Mutating a minibinder against a tick PIH1 domain protein

The target is a PIH1 N-terminal domain-containing protein from Ixodidae.

Target sequence: MNRCSFNEKANEEFRSLVQSLSDESKPERKTKSIKPTPGFCVKLRDTSSGAKLFVNVCHTPELPEPRDIDDAELIHILESEDPTSYRVPLSLGLPHDEVDKGGAPCKVYDVIINDAFFRKISANELFKTFLITVALDGIEDKYGANPDRQNYVVLKNRPYMGTMPDHCIQDRKGPLIAELPT

Starting binder: QEEEEEDEKLLQLFLRLLLRLYSIARRFRKILRMIRRGMKDGDGDVDFEEFAEELKALLEAFIKLLEEAQ

Predicted complex (target, then binder):
């Protein structure tokens, strides 16, 4: 079948667009077990179930840092036609079920980022809010949770909710943008 | 002093809107990946229920963004 150049151009543009979004392809890399350091815990609710939902932001030297950009560049990227172009390497742990002080069941999610990036977000509210947004997006994408993005609280007196499991990350080399879950 | 407080509130609103646009864009990318996955597997089928759920979530995020912009 000899289609006109419009068909070939449209297919090429679509393939190129899909390819640029693509990189969930299966890695051939080995994984390694880590025990990340607790950082801070975010408390919120799942809007579907009403149950408590906790996000433990943890850190490790074993994950790469994102590109080092300042506030103005982050805002510029967020205003751009491709706001997702700034990628933060992070790992999402398997959800763990815990019981709150009142005895009610709750879901806990561990989000693991690089040590240096953790220090940056701890000192910078814009990047902290951005990271929390990325984390909630990832949790929703991977585990189907429905976090209340409007009404979350960063807990002052609890750096970690629950008992930390062993986590697995990919043993990566070279330049990466990674959201590789366990 | 009151002007600085109003400027901070406006900045916070602006940042909330930007982050909602970020999340919308990310969901749109997820939908494109679902389409690509269907094309790569060679059957041409997209999981229609999953696609419909993601499209509904995208539309709801847009509606919520517009309500917050009022």
């Amino acid at each position: 079948m000899n289609r006109c150049s419009f068909n070939e151009k449209a297919n090429e543009e679509f393939r190129s667009l899909v390819q640029s979004l693509s990189d969930e392809s299966k890695p051939e890399r080995k994984t390694k077990s880590i025990k990340p350091t607790p950082g801070f815990c975010v408390k919120l609710r799942d809007t579907s179930s009403g149950a408590k939902l906790f996000v433990n932001v943890c850190h490790t030297p074993e994950l790469p840092e994102p590109r080092d950009i300042d506030d103005a560049e982050l805002i510029h990227i967020l205003e751009s036609e491709d706001p997702t172009s700034y990628r933060v390497p992070l790992s999402l742990g398997l959800p763990h079920d815990e019981v709150d002080k009142g005895g009610a069941p709750c879901k806990v999610y561990d989000v693991i980022i690089n040590d240096a990036f953790f220090r940056k977000i701890s000192a910078n509210e814009l990047f902290k809010t951005f990271l929390i947004t990325v984390a909630l997006d990832g949790i929703e994408d991977k585990y189907g949770a429905n976090p209340d993005r409007q009404n979350y609280v960063v807990l002052k007196n609890r750096p970690y909710m629950g008992t930390m499991p062993d986590h697995c990350i990919q043993d990566r080399k070279g330049p990466l943008i990674a959201e590789l879950p366990t | 002093q009151e002007e600085e407080e109003e400027d901070e509130k406006l900045l916070q609103l602006f940042l909330r809107l930007l982050l909602r646009l970020y999340s919308i864009a990310r969901r749109f990318r997820k939908i494109l990946r679902m389409i690509r996955r269907g094309m790569k597997d060679g059957d041409g089928d997209v999981d229609f229920e999953e696609f419909a759920e993601e499209l509904k979530a995208l539309l709801e995020a847009f509606i919520k963004l517009l309500e917050e912009a009022q």

Every structure and effect on binding here is a computed prediction, presumably a reasonable guess, but never a measurement.

Q: With the starting binder as the baseline, what happens if we mutate its leucine 19 to serine, leucine 32 to phenylalanine, arginine 33 to tryptophan and glutamate 68 to proline?

A: The design is predicted to bind worse, and its placement becomes uncertain. Leu19 lay against the target's Thr129, Phe130 and Thr133, while Glu68 hydrogen-bonded to the target's Gln150. Serine offers little nonpolar surface and proline cannot make that bond, so either could be responsible. Positions 32 and 33 had no lasting contact.

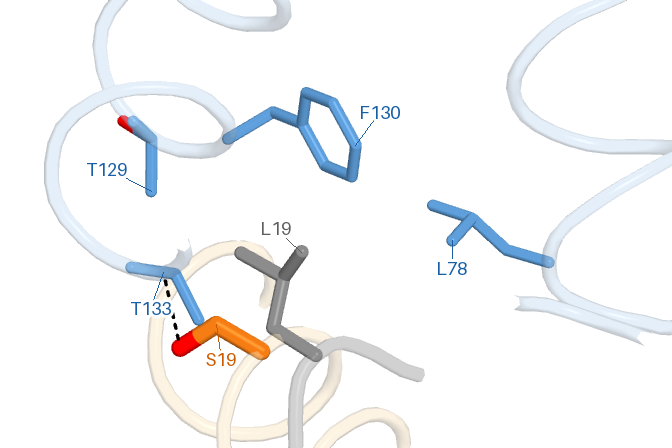
Leucine 19 to serine near the target's Thr129, Phe130 and Thr133, with the old side chain gray, the new one orange and target residues blue. These views use one predicted model apiece and draw its polar contacts as dashes; the text goes by what most predictions agree on, which may be fewer bonds.

Q: What about leucine 18 to isoleucine, arginine 29 to threonine, leucine 32 to valine and arginine 33 to leucine?

A: These mutations are predicted to diminish binding, leaving no reliable pose. Leu18 rested on the target's Leu78 and Glu79, and Arg29 made a salt bridge to its Asp82 and a hydrogen bond to its Thr84. Isoleucine branches closer to the backbone and may fit differently, while threonine lacks arginine's reach and charge.

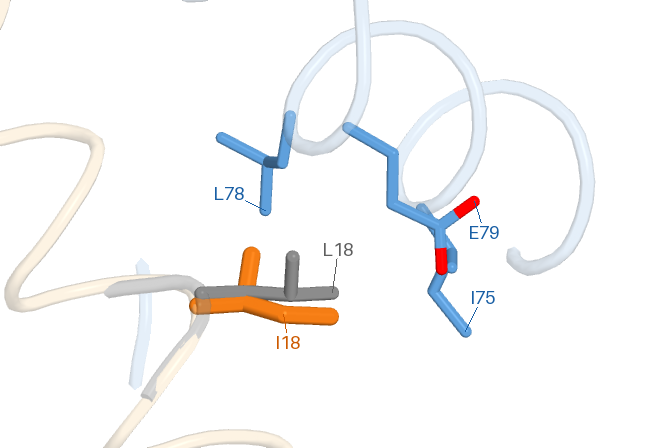
Leucine 18 to isoleucine beside the target's Ile75, Leu78 and Glu79.

Q: Suppose we change arginine 20 to valine and glutamate 68 to isoleucine?

A: Predicted binding is worse, with no clear docking position. Both original residues touched the target's Gln150, Glu68 through a hydrogen bond. Nonpolar side chains cannot supply that bond, though the two mutations' effects are inseparable here.

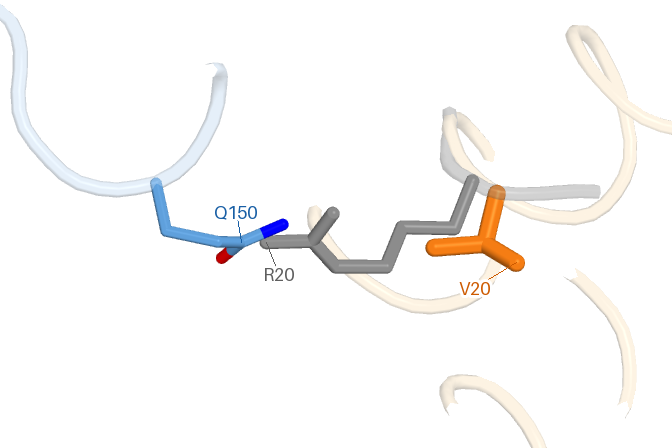
Arginine 20 to valine near the target's Gln150.

Q: How does arginine 27 to lysine fare on its own?

A: It is predicted to boost binding, and becomes the baseline. Lysine keeps the positive charge and the salt bridge to the target's Glu140, while the binder's Leu19 loses touch with the target's Thr133. These contacts do not explain the gain.

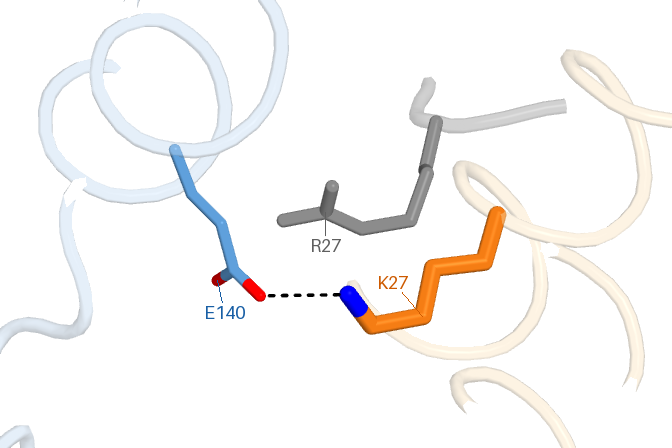
Arginine 27 to lysine with the target's Glu140.

Q: What follows from leucine 15 to glutamate, leucine 18 to valine, arginine 29 to alanine and aspartate 41 to asparagine?

A: The design is predicted to bind far worse and cannot be placed reliably. Leu15 covered the target's Ile75 and Leu126, greasy neighbors unlikely to welcome a charge. Shortening Leu18 and Arg29 may also sacrifice packing against the target's Leu78, Glu79 and Thr84. Asp41 was outside the interface.

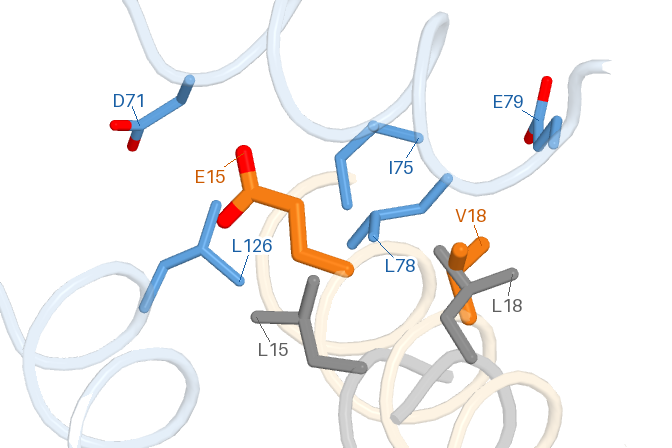
Leucine 15 to glutamate and leucine 18 to valine near the target's Ile75, Leu78, Glu79 and Leu126.

Q: And leucine 15 to lysine, arginine 20 to lysine, arginine 26 to glutamine and lysine 27 to leucine?

A: Together they are predicted to diminish binding greatly, and the pose is unresolved. Position 15 again brings a charge to a nonpolar patch. Arg26 and Lys27 formed salt bridges with the target's Asp141 and Glu140, respectively, which neutral replacements cannot do. Arg20 only grazed the target's Gln150, so it probably matters less.

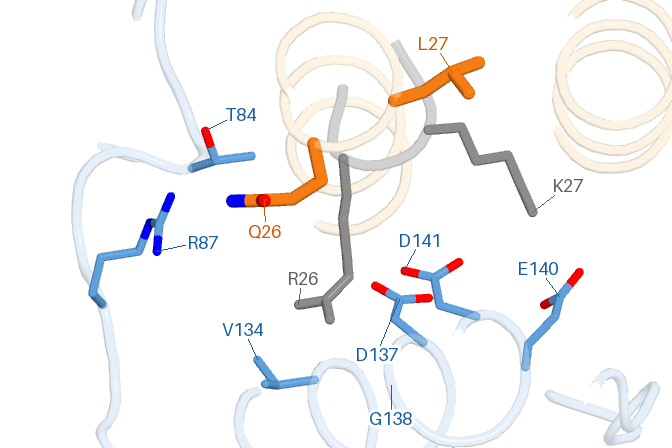
Arginine 26 to glutamine and lysine 27 to leucine, laid onto the earlier design's pose, near the target's Asp137, Glu140 and Asp141.

Q: What does lysine 30 to tyrosine do?

A: This mutation is predicted to diminish binding, and the binder's position becomes doubtful. Lys30 lay against the target's Asp141. A flexible, positive side chain plausibly suits that acidic spot better than a neutral ring.

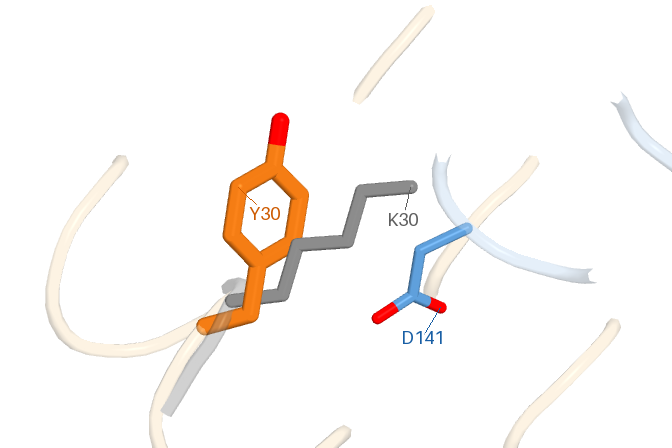
Lysine 30 to tyrosine beside the target's Asp141.

Q: What if we pair leucine 11 to phenylalanine with serine 23 to threonine?

A: The pair is predicted to bind better, and both join the baseline. Phe11 just reaches the target's Ile75, where leucine made no steady contact. Thr23 keeps serine's hydrogen bond to the target's Asp137 and adds packing there, presumably through its extra methyl group. The binder's leucines also resettle: Leu15 trades the target's Ile75 for Thr129, Leu18 picks up Ile75, and Leu19 regains Thr133. Either mutation could drive the gain.

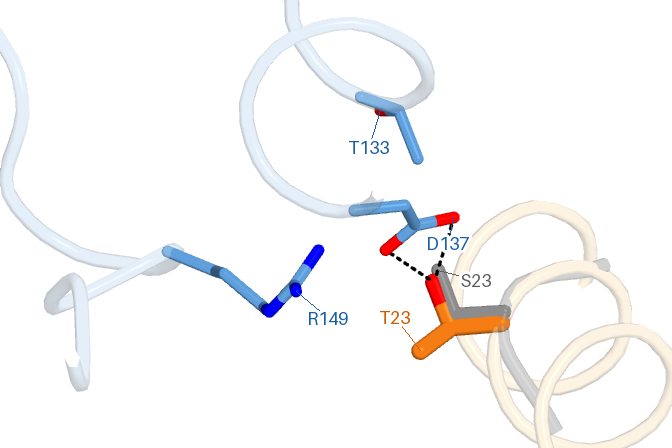
Serine 23 to threonine among the target's Thr133, Asp137 and Arg149.

Q: How about leucine 15 to methionine, leucine 18 to alanine, arginine 26 to lysine and glutamate 68 to aspartate?

A: Much worse binding is predicted, with no trustworthy pose. Alanine cannot span the target's Ile75, Leu78 and Glu79 as Leu18 did. The other mutations conserve chemistry but alter shape or reach, which may disturb Leu15's contact with the target's Leu126, Arg26's with its Asp141 and Glu68's with its Gln150.

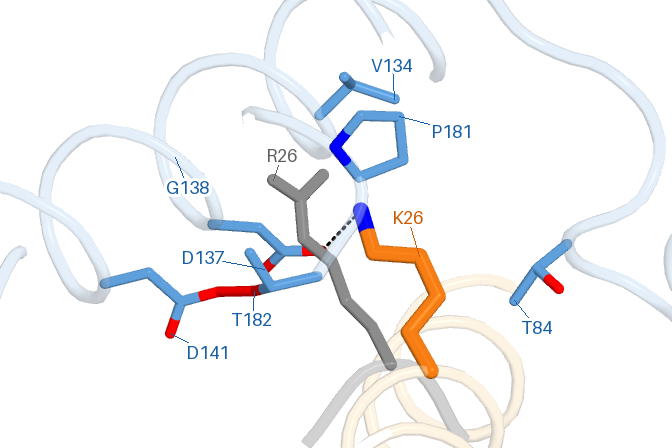
Arginine 26 to lysine near the target's Asp137 and Asp141.

Q: What comes of leucine 19 to serine, arginine 20 to glutamate, threonine 23 to histidine and arginine 29 to glutamate?

A: The design is predicted to bind worse, and the binder shifts. Ser19 hydrogen-bonds to the target's Thr133 but abandons its Thr129 and Phe130. Glu20 removes a like-charge pairing with the target's Arg149, His23 still bonds to its Asp137, and Glu29 swaps a salt bridge with its Asp82 for one with its Arg87. The polar gains apparently fail to repay the lost packing.

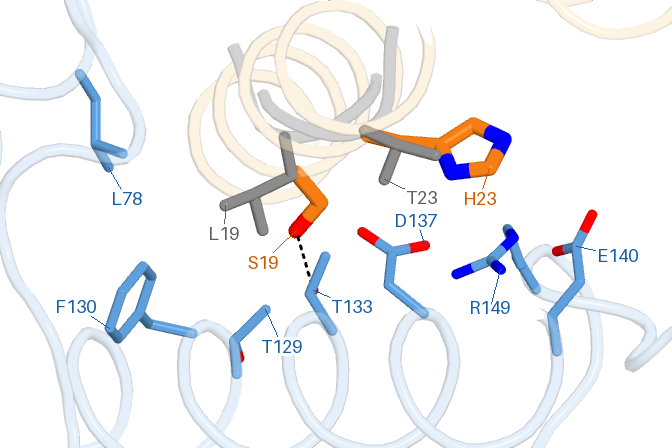
Leucine 19 to serine and threonine 23 to histidine near the target's Phe130, Thr133, Asp137 and Arg149.

Q: What about leucine 19 to valine alone?

A: It is predicted to diminish binding. Valine still touches the target's Thr129, Phe130 and Thr133, but the pose shifts. Despite new contacts with the target's Glu125 and Gln150, the binder's Leu18 leaves the target's Ile75 and Glu79, and its Tyr22 leaves the target's Leu78. Leucine's length may help seat the whole helix.

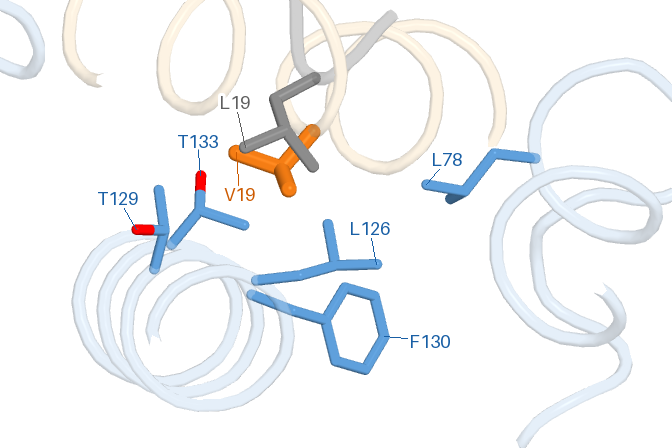
Leucine 19 to valine facing the target's Thr129, Phe130 and Thr133.

Q: Suppose we combine phenylalanine 14 to lysine, tyrosine 22 to arginine, arginine 26 to leucine and alanine 61 to serine?

A: The combination is predicted to boost binding and becomes the baseline. Where Phe14 simply leaned on the target's Glu79, Lys14 forms a salt bridge. Arg22 gives up tyrosine's contacts with the target's Leu78 and Val134, keeps those with Pro83, Thr84 and Phe130, and bridges to Asp137. Leu26 loses the bridge to the target's Asp141 but nestles against its Thr84 and Asp137. Position 61 makes no contact. Better charge matching is a plausible reason, though no mutation is isolated.

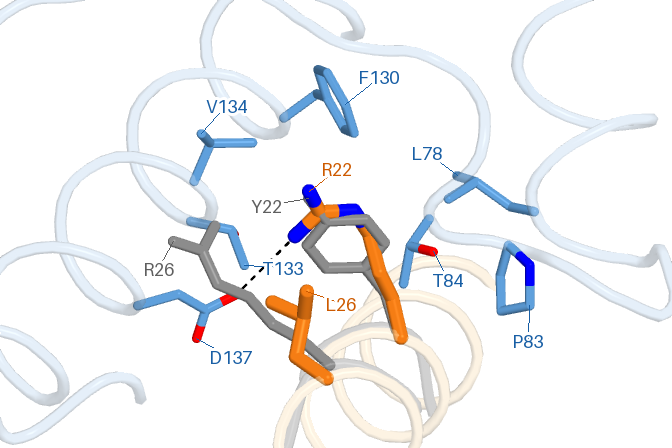
Tyrosine 22 to arginine and arginine 26 to leucine near the target's Pro83, Thr84, Phe130 and Asp137.

Q: What happens with leucine 18 to arginine, leucine 19 to tyrosine, arginine 29 to leucine and arginine 37 to lysine?

A: The design is predicted to bind far worse, without a dependable pose. Both leucines met the target's Leu78, where a charge or a bulky ring may fit poorly. Leu29 also cannot make arginine's hydrogen bond to the target's Thr84. Arg37 had no partner on the target.

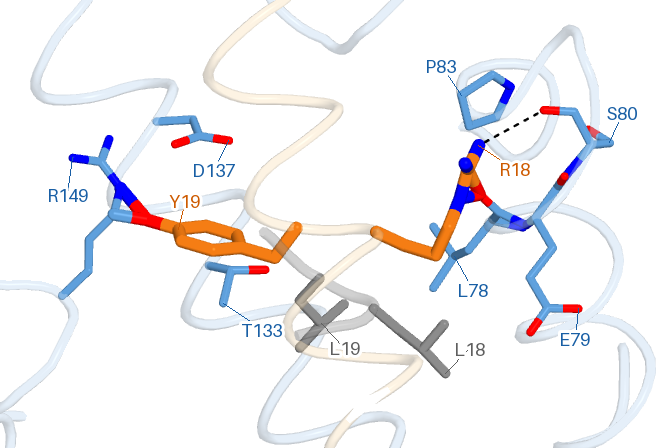
Leucine 18 to arginine and leucine 19 to tyrosine near the target's Leu78, Glu79 and Thr133.

Q: And leucine 13 to lysine, arginine 20 to valine, glutamate 53 to lysine and leucine 59 to isoleucine?

A: Predicted binding is about the same, so the baseline stays. None of the new residues steadily touches the target. Val20 removes a positive charge near the target's Arg149, but the binder's Lys27 now approaches it. Valine's harmlessness here hints that its earlier partner, the mutation at 68, caused that loss, although the baseline has since changed.

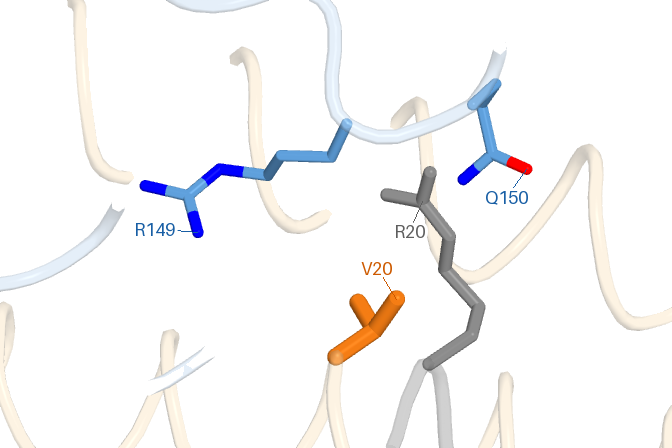
Arginine 20 to valine near the target's Arg149 and Gln150.

Q: What of arginine 16 to lysine, leucine 26 to isoleucine, lysine 27 to alanine and lysine 30 to arginine?

A: These are predicted to diminish binding. Ile26 keeps its contacts with the target's Thr84 and Asp137, Arg30 keeps a salt bridge to its Asp141, and Lys16 drops only a glancing contact with its Gln150. Ala27, however, forfeits the bridge to the target's Glu140, making it the likeliest cause. The binder's Arg22 also leaves the target's Phe130.

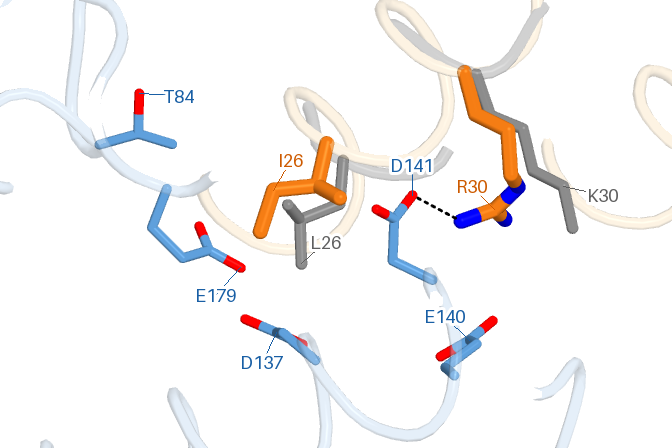
Leucine 26 to isoleucine and lysine 30 to arginine, with the old binder laid onto the new pose, near the target's Thr84, Asp137 and Asp141.

Q: How do glutamate 3 to asparagine, alanine 25 to valine, glycine 38 to alanine and alanine 57 to serine fare?

A: The design is predicted to bind better, and all four enter the baseline. Val25 settles against the target's Pro83 and Thr84, which alanine only brushed. Ser57, on the second helix, adds a hydrogen bond to the target's Glu140, and the binder's Lys30 gains one to the backbone of the target's Asp141. Positions 3 and 38 make no contact. The added packing and bonds may both contribute.

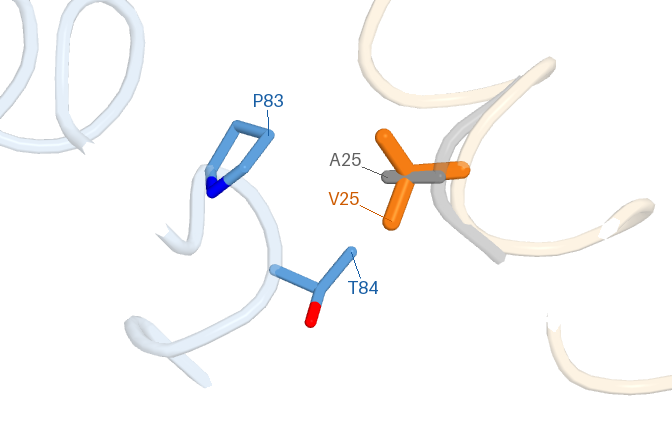
Alanine 25 to valine beside the target's Pro83 and Thr84.

Q: What if we try leucine 15 to isoleucine, leucine 19 to alanine, arginine 20 to glutamine and serine 57 to phenylalanine?

A: They are predicted to diminish binding sharply. Ile15 keeps leucine's contacts and adds the target's Ile75, and position 20 stays marginal. But Ala19 no longer reaches the target's Leu78, and Phe57 loses the bond to its Glu140. The binder's Val25 and Lys30 also loosen their hold, suggesting a less snug fit overall.

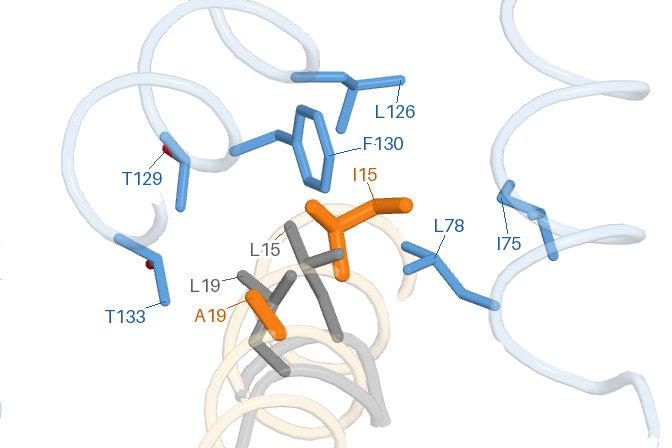
Leucine 15 to isoleucine and leucine 19 to alanine near the target's Ile75, Leu78, Leu126 and Thr133.

Q: What does leucine 10 to alanine do?

A: It is predicted to leave binding essentially unchanged, and the baseline stands. Neither side chain holds a contact with the target, which probably explains the indifference.

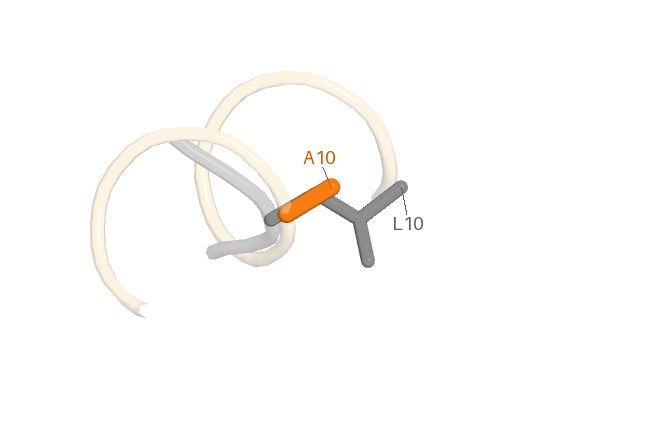
Leucine 10 to alanine, with no target residue close enough to draw.

The best design is therefore the baseline that gained Val25 and Ser57. It is predicted to bind far better than the starting binder, with a confidently modelled interface.

Final binder: QENEEEDEKLFQLKLRLLLRLRTIVLKFRKILRMIRRAMKDGDGDVDFEEFAEELKSLLESFIKLLEEAQ

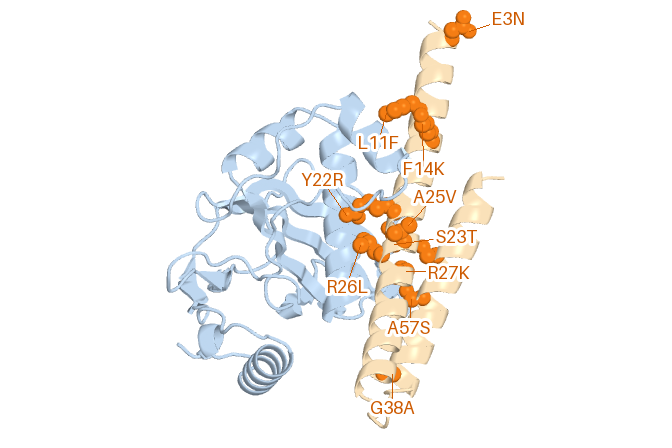
The final complex, with the target pale blue, the binder pale orange and side chains that differ from the start as orange spheres.

What does this target want? The predictions favor a helix with leucines at 15, 18 and 19, flanked by Phe11, covering the target's Ile75, Leu78, Leu126, Thr129 and Thr133. Every design replacing one of those leucines fared worse, though only position 19 was tested alone. Nonpolar Val25 and Leu26 suit the area around the target's Pro83 and Thr84.

For the target's acidic residues, the predictions favor long, positive side chains: binder Lys14 for Glu79, Arg22 for Asp137, Lys27 for Glu140, Arg29 for Asp82 and Lys30 for Asp141. The binder's Thr23, Ser57 and Glu68 add hydrogen bonds to the target's Asp137, Glu140 and Gln150, respectively. Binder positions 10, 13, 20, 53 and 59 appear tolerant. The predictions argue against shrinking or charging the central leucines, removing the positive charge at 27, 29 or 30, and replacing Glu68.